The target is a surface-adhesin E family protein from Burkholderia: MKNWVANTIAICVIALTQPALAADWRELTAVRADGVMFQLDYNSISQARGYRKAWLLTSYDEPQPGNAATKFRPYQSLISQDFYDCANRQSTVGKVVFYEKAHAGGQTVGSVDISSPFKKLSEVVPSSTGEGVLETVCSLKRLGNHPAKATM

The starting design is a 67-residue minibinder: SKKKKKKKEKLKELISQLQFIRAYLKHEMRIYLGGSSKETKEDYEKNMDSKLDLIIEAVEEELKEEE

Every structure and binding effect described here is a computer prediction, not a measurement.

What does I31K do to the starting design? Predicted binding is weaker. The binder's I31, on its first helix, lies against target F38 and T129. A charged side chain may suit that spot poorly in this design, but the variant has no reliable pose to show why.

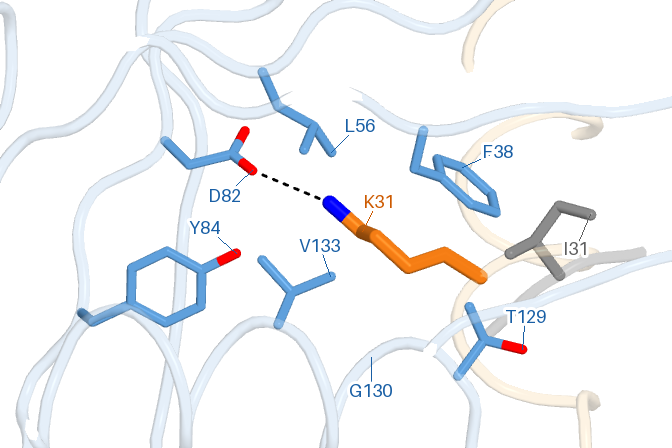
I31K near target F38, D82 and T129, with the old side chain gray, the new one orange and target residues blue. Dashes in these pictures mark polar contacts in a single prediction; the text follows the consensus of the predictions, so the two can differ.

How does H27D/R30A/I31L fare? It is predicted to be harmful. Binder H27 touches target F38 and T58 and hydrogen-bonds to Y60, while R30 only grazes target Q64. Aspartate may be too short to replace the histidine ring, though the pose is uncertain and no substitution can be singled out.

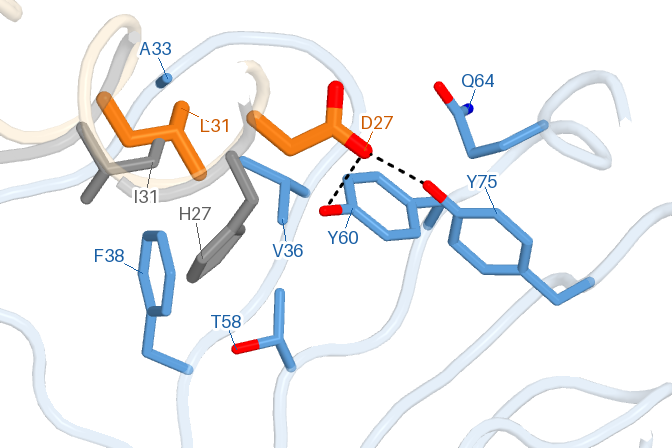
H27D and I31L near target F38, T58 and Y60.

And L18A/F20L/Y44L? The modelled interaction gets weaker, with no dependable pose. Binder F20 covers target F72, F98, V109, G110 and V112. L18 and Y44 have no lasting target contact, but may support the binder's own fold, so any of these substitutions could be responsible.

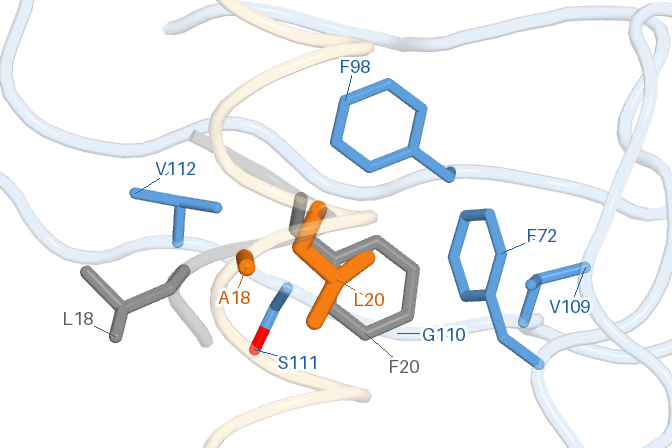
F20L and L18A, with target F72, F98 and V112.

What comes of Q17F/Y24F? Predicted binding is reduced. Binder Q17 rests on target V112, and Y24 on V93, V96 and I114. Phenylalanine looks compatible with such nonpolar neighbors, yet the variant cannot be placed with confidence, and the old contacts do not explain the loss.

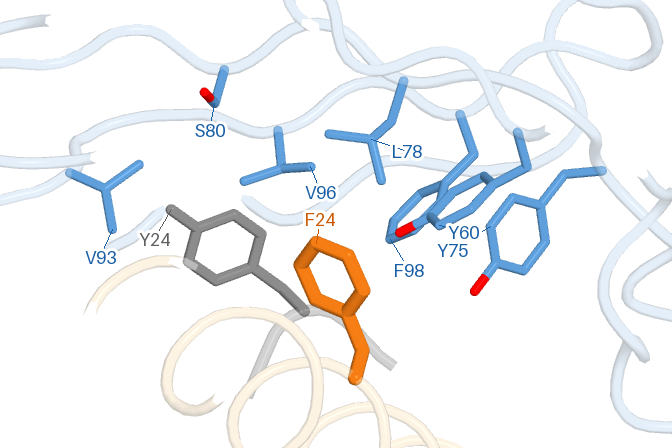
Y24F near target V93, V96 and F98.

What happens with Q19E/I21T? Predicted binding is stronger. Binder Q19 simply touched target F72; glutamate keeps that contact and accepts hydrogen bonds from N67 and T70. The smaller T21 only brushes target V112, where isoleucine had rested. The new bonds are a plausible source of the gain, though the substitutions are not tested apart. Both enter the working design.

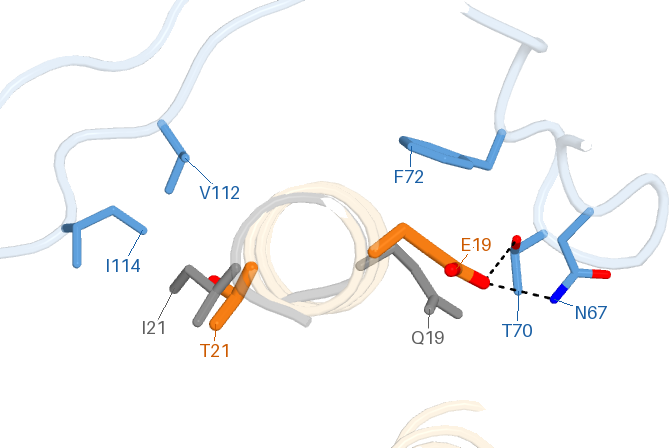
Q19E and I21T with target N67, T70, F72 and V112.

What is the effect of A23W? Predicted binding is much weaker. The binder's A23 tucks its methyl group against target Y75 and F98. Tryptophan probably cannot fit that space, although no trustworthy pose emerges to confirm a clash. Alanine stays.

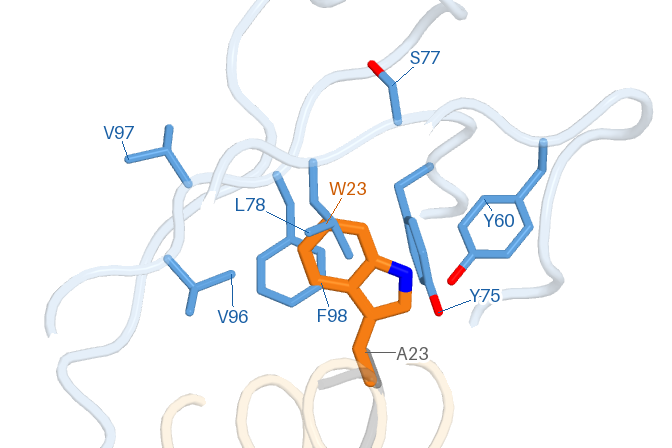
A23W near target Y75 and F98, with the variant laid onto the earlier design's pose.

How about T21M? The substitution is predicted to be harmful. Binder T21 makes only glancing contact with target V112. Both methionine and the original isoleucine belong to poorer designs, hinting that a small or polar residue suits this position, but the methionine pose is too uncertain to say more.

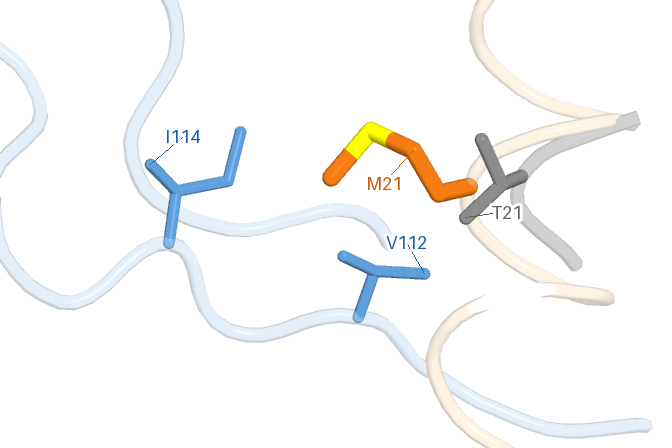
T21M beside target V112 and I114.

What does Y24A bring? The modelled interaction gets much stronger. Alanine still meets target V96 and I114 but gives up the tyrosine's contact with V93. One helical turn along, binder E28 now touches target V93 and hydrogen-bonds to its backbone and to T92. Removing the ring seems to let the helix settle against the target's strands. Y24A joins the working design.

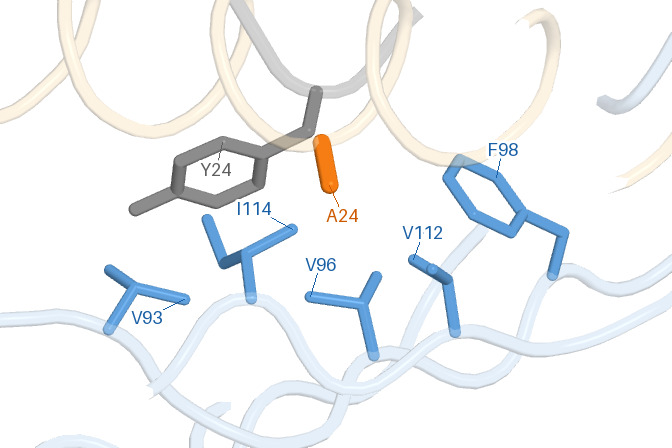
Y24A among target V93, V96, F98 and I114.

Where does F20N/H27F/Y32S lead? Predicted binding is greatly reduced. Binder N20 hydrogen-bonds to the backbone of target S111 but abandons F72, F98, V109 and V112. F27 keeps target T58 and L78 and adds S80. S32 merely skims target V125, whereas tyrosine hydrogen-bonded to D82 and Y84 and lay among nearby residues.

The binder also shifts, and its Q17 and E28 lose hydrogen bonds. Stripping nonpolar contact from both ends of the binding face probably contributes.

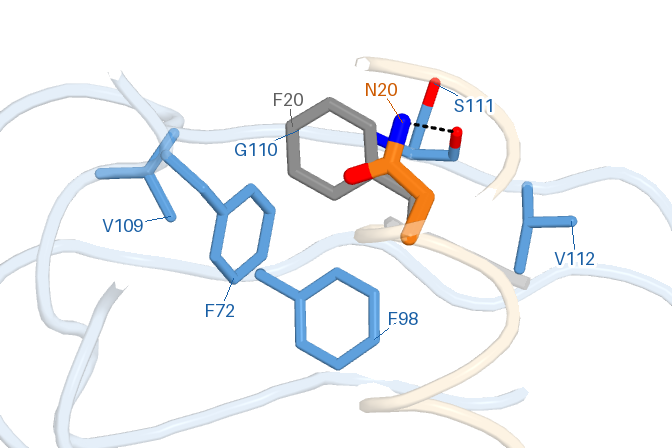
F20N with target F72, F98, S111 and V112.

What about G34P? Predicted binding is essentially unchanged. In the loop after the binder's first helix, glycine hardly reaches target S128, while proline leans on V125. The added contact brings no clear benefit, and the working design keeps glycine.

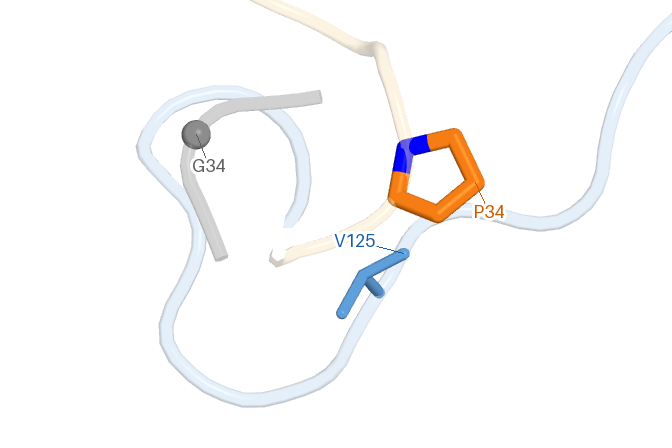
G34P beside target V125, with the old binder laid onto the new pose.

How does E28D/Y32N turn out? The modelled interaction gets weaker. Binder D28 keeps a salt bridge to target K119 and contact with V93, but seems too short for glutamate's hydrogen bonds to T92 and the V93 backbone. N32 loses the tyrosine's bonds to target D82 and Y84. Further off, binder I15 and E19 lose touch with target T70 and F72, respectively. Either shortening could be costly.

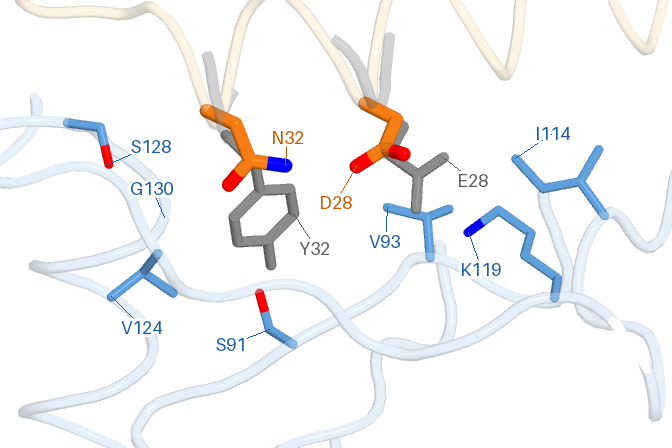
E28D and Y32N near target S91, V93, K119 and V124.

What follows from F20L/H27Y/E60Q? Predicted binding is improved. Binder L20 keeps most of the phenylalanine's neighbors, including target F72, F98 and V112. Y27 retains target T58 and L78, and its hydroxyl allows hydrogen bonds to T58 and S80. On the second helix, Q60 bonds to the backbone of target A69, where its amide can donate a hydrogen that glutamate lacks.

All three are carried forward, with the credit shared. F20L was also part of an earlier loss, so its companions or the surrounding design evidently matter.

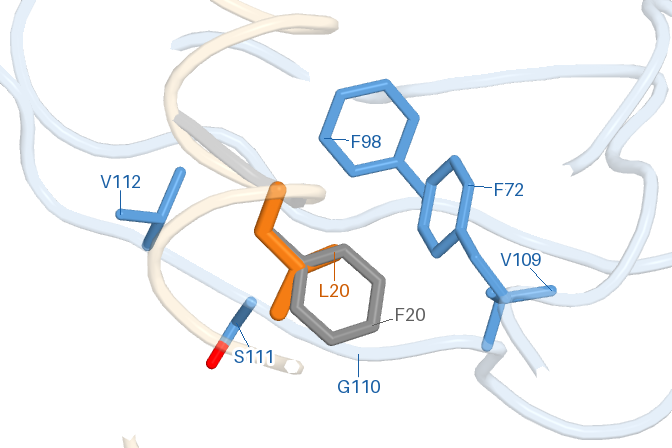
F20L against target F72, F98 and V112.

What does A24V do? Predicted binding is weaker. Valine keeps target V96 and F98 and trades I114 for V112. Despite some gains elsewhere, binder Q17 and E28 lose their bonds to the target backbone at S111 and V93. As with tyrosine, extra bulk here may keep the helix from seating well.

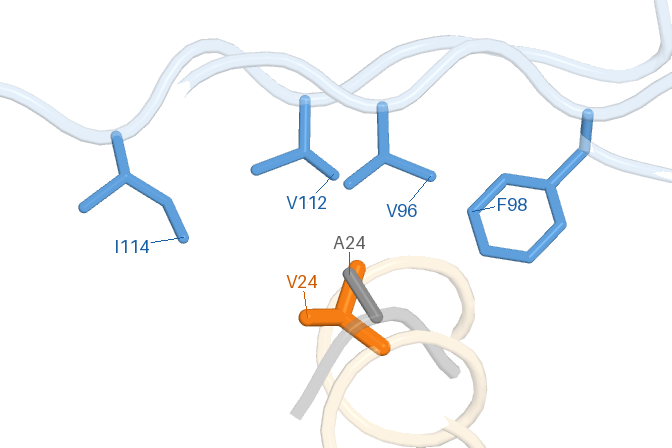
A24V among target V96, F98, V112 and I114.

And S16Q? It is predicted to be harmless, with no clear gain. Binder S16 has no consistent partner, while the longer glutamine hydrogen-bonds to the backbone of target T70. Such a bond may do little more than replace one to water. Serine stays.

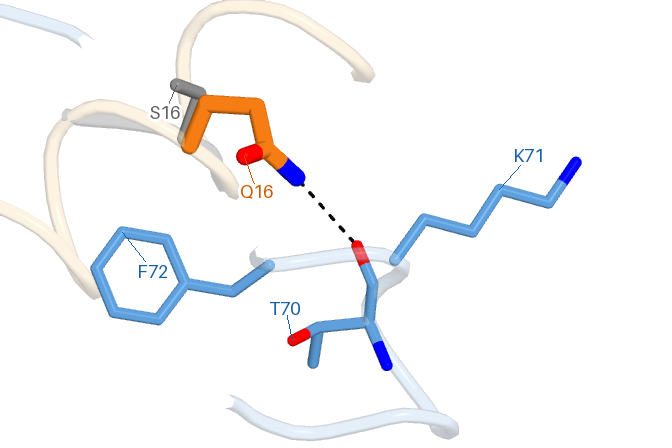
S16Q near target T70, K71 and F72.

How does S16Q/G34P/L54A compare? Predicted binding is about the same. Binder Q16 and P34 again reach target T70 and V125, and position 54, on the second helix, stays clear of the target. Binder E28 picks up target I114 as A23 loses F72. None of these substitutions is kept.

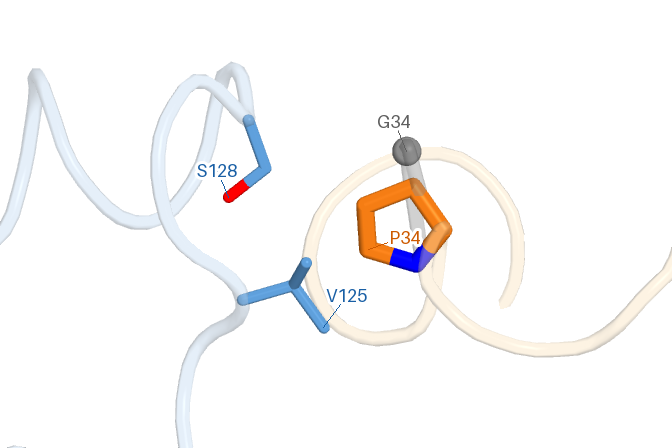
G34P near target V125 and S128.

What happens with L63I? The modelled interaction holds steady. This swap between similar side chains lies on the binder's second helix, where neither makes regular contact with the target. Leucine remains.

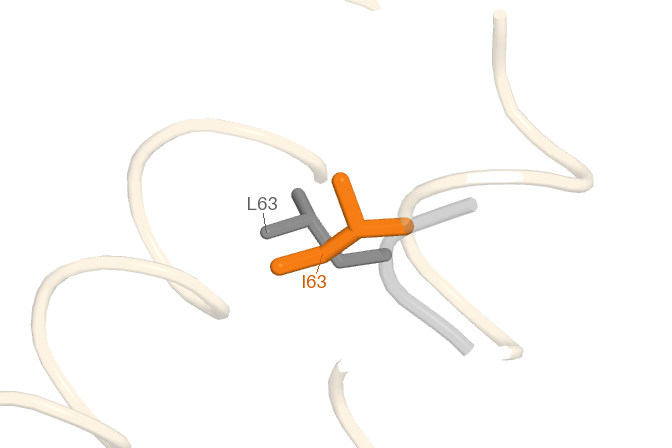
L63I, with no target residue close enough to be drawn.

What about S16Q/G34P on their own? Predicted binding is again little changed. The bond to target T70 and the contact with V125 return, and binder E28 touches target I114. Even together, these additions at the margins do not displace the working design.

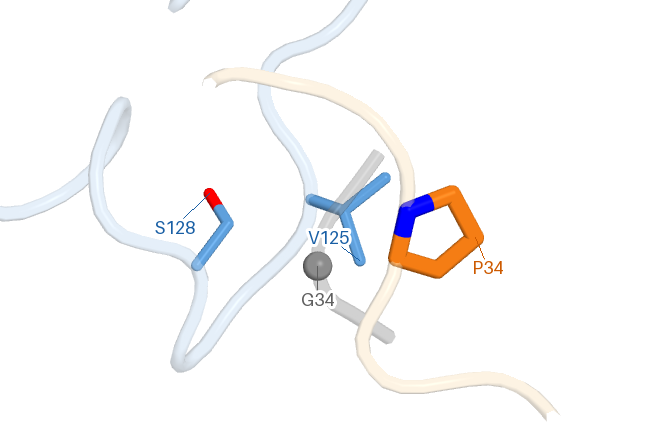
G34P with target V125 and S128.

What comes of I31K/Y32G? Predicted binding is roughly unchanged. Binder K31 gives up target F38 but keeps T129 and the backbone bond to G130, and forms a salt bridge with D82. G32 loses the tyrosine's network but bonds backbone to backbone with target V125, while binder L33 gains target S91.

Removing the ring may open lysine's route to D82, which could explain why I31K alone fared worse, though that was in an earlier design. The pair is not adopted.

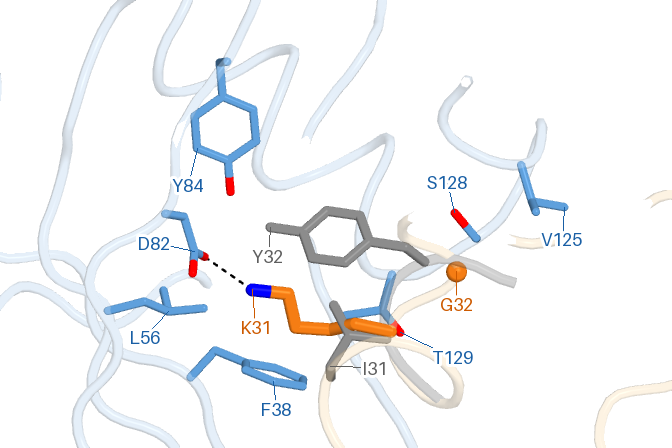
I31K and Y32G near target F38, D82, Y84 and V125.

The best design overall carries Q19E/F20L/I21T/Y24A/H27Y/E60Q, with much stronger predicted binding than the start and a confidently modelled interface: SKKKKKKKEKLKELISQLELTRAALKYEMRIYLGGSSKETKEDYEKNMDSKLDLIIEAVQEELKEEE

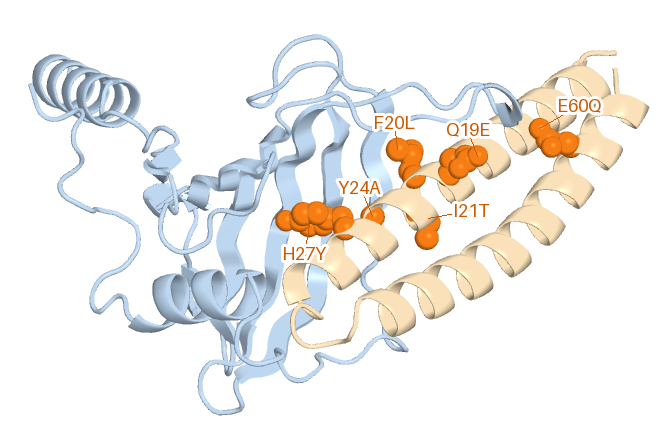
The final complex, with the target pale blue, the binder pale orange and side chains that differ from the start as orange spheres.

For this target, the predictions favor a helix with a closely fitting nonpolar center. Binder position 20 suits leucine or phenylalanine against target F72, F98 and V112. Positions 23 and 24 favor alanine, and making room at 24 gives the largest predicted gain.

Around that center, the favored side chains are long enough to hydrogen-bond: E19 to target N67 and T70, Y27 to T58 and S80, and E28 to T92 and the V93 backbone, with a salt bridge to K119. Binder Q17 and Q60 add bonds to the target backbone. At the helix's end, I31 and Y32 cover the region around target F38, D82 and Y84, although lysine with glycine does about as well.

The predictions argue against bulk at binder positions 23 and 24, against methionine at 21 and, less certainly because they were tested in combinations, against short polar residues at 20, 27, 28 and 32. Extra contacts from positions 16 and 34 offer no clear predicted benefit.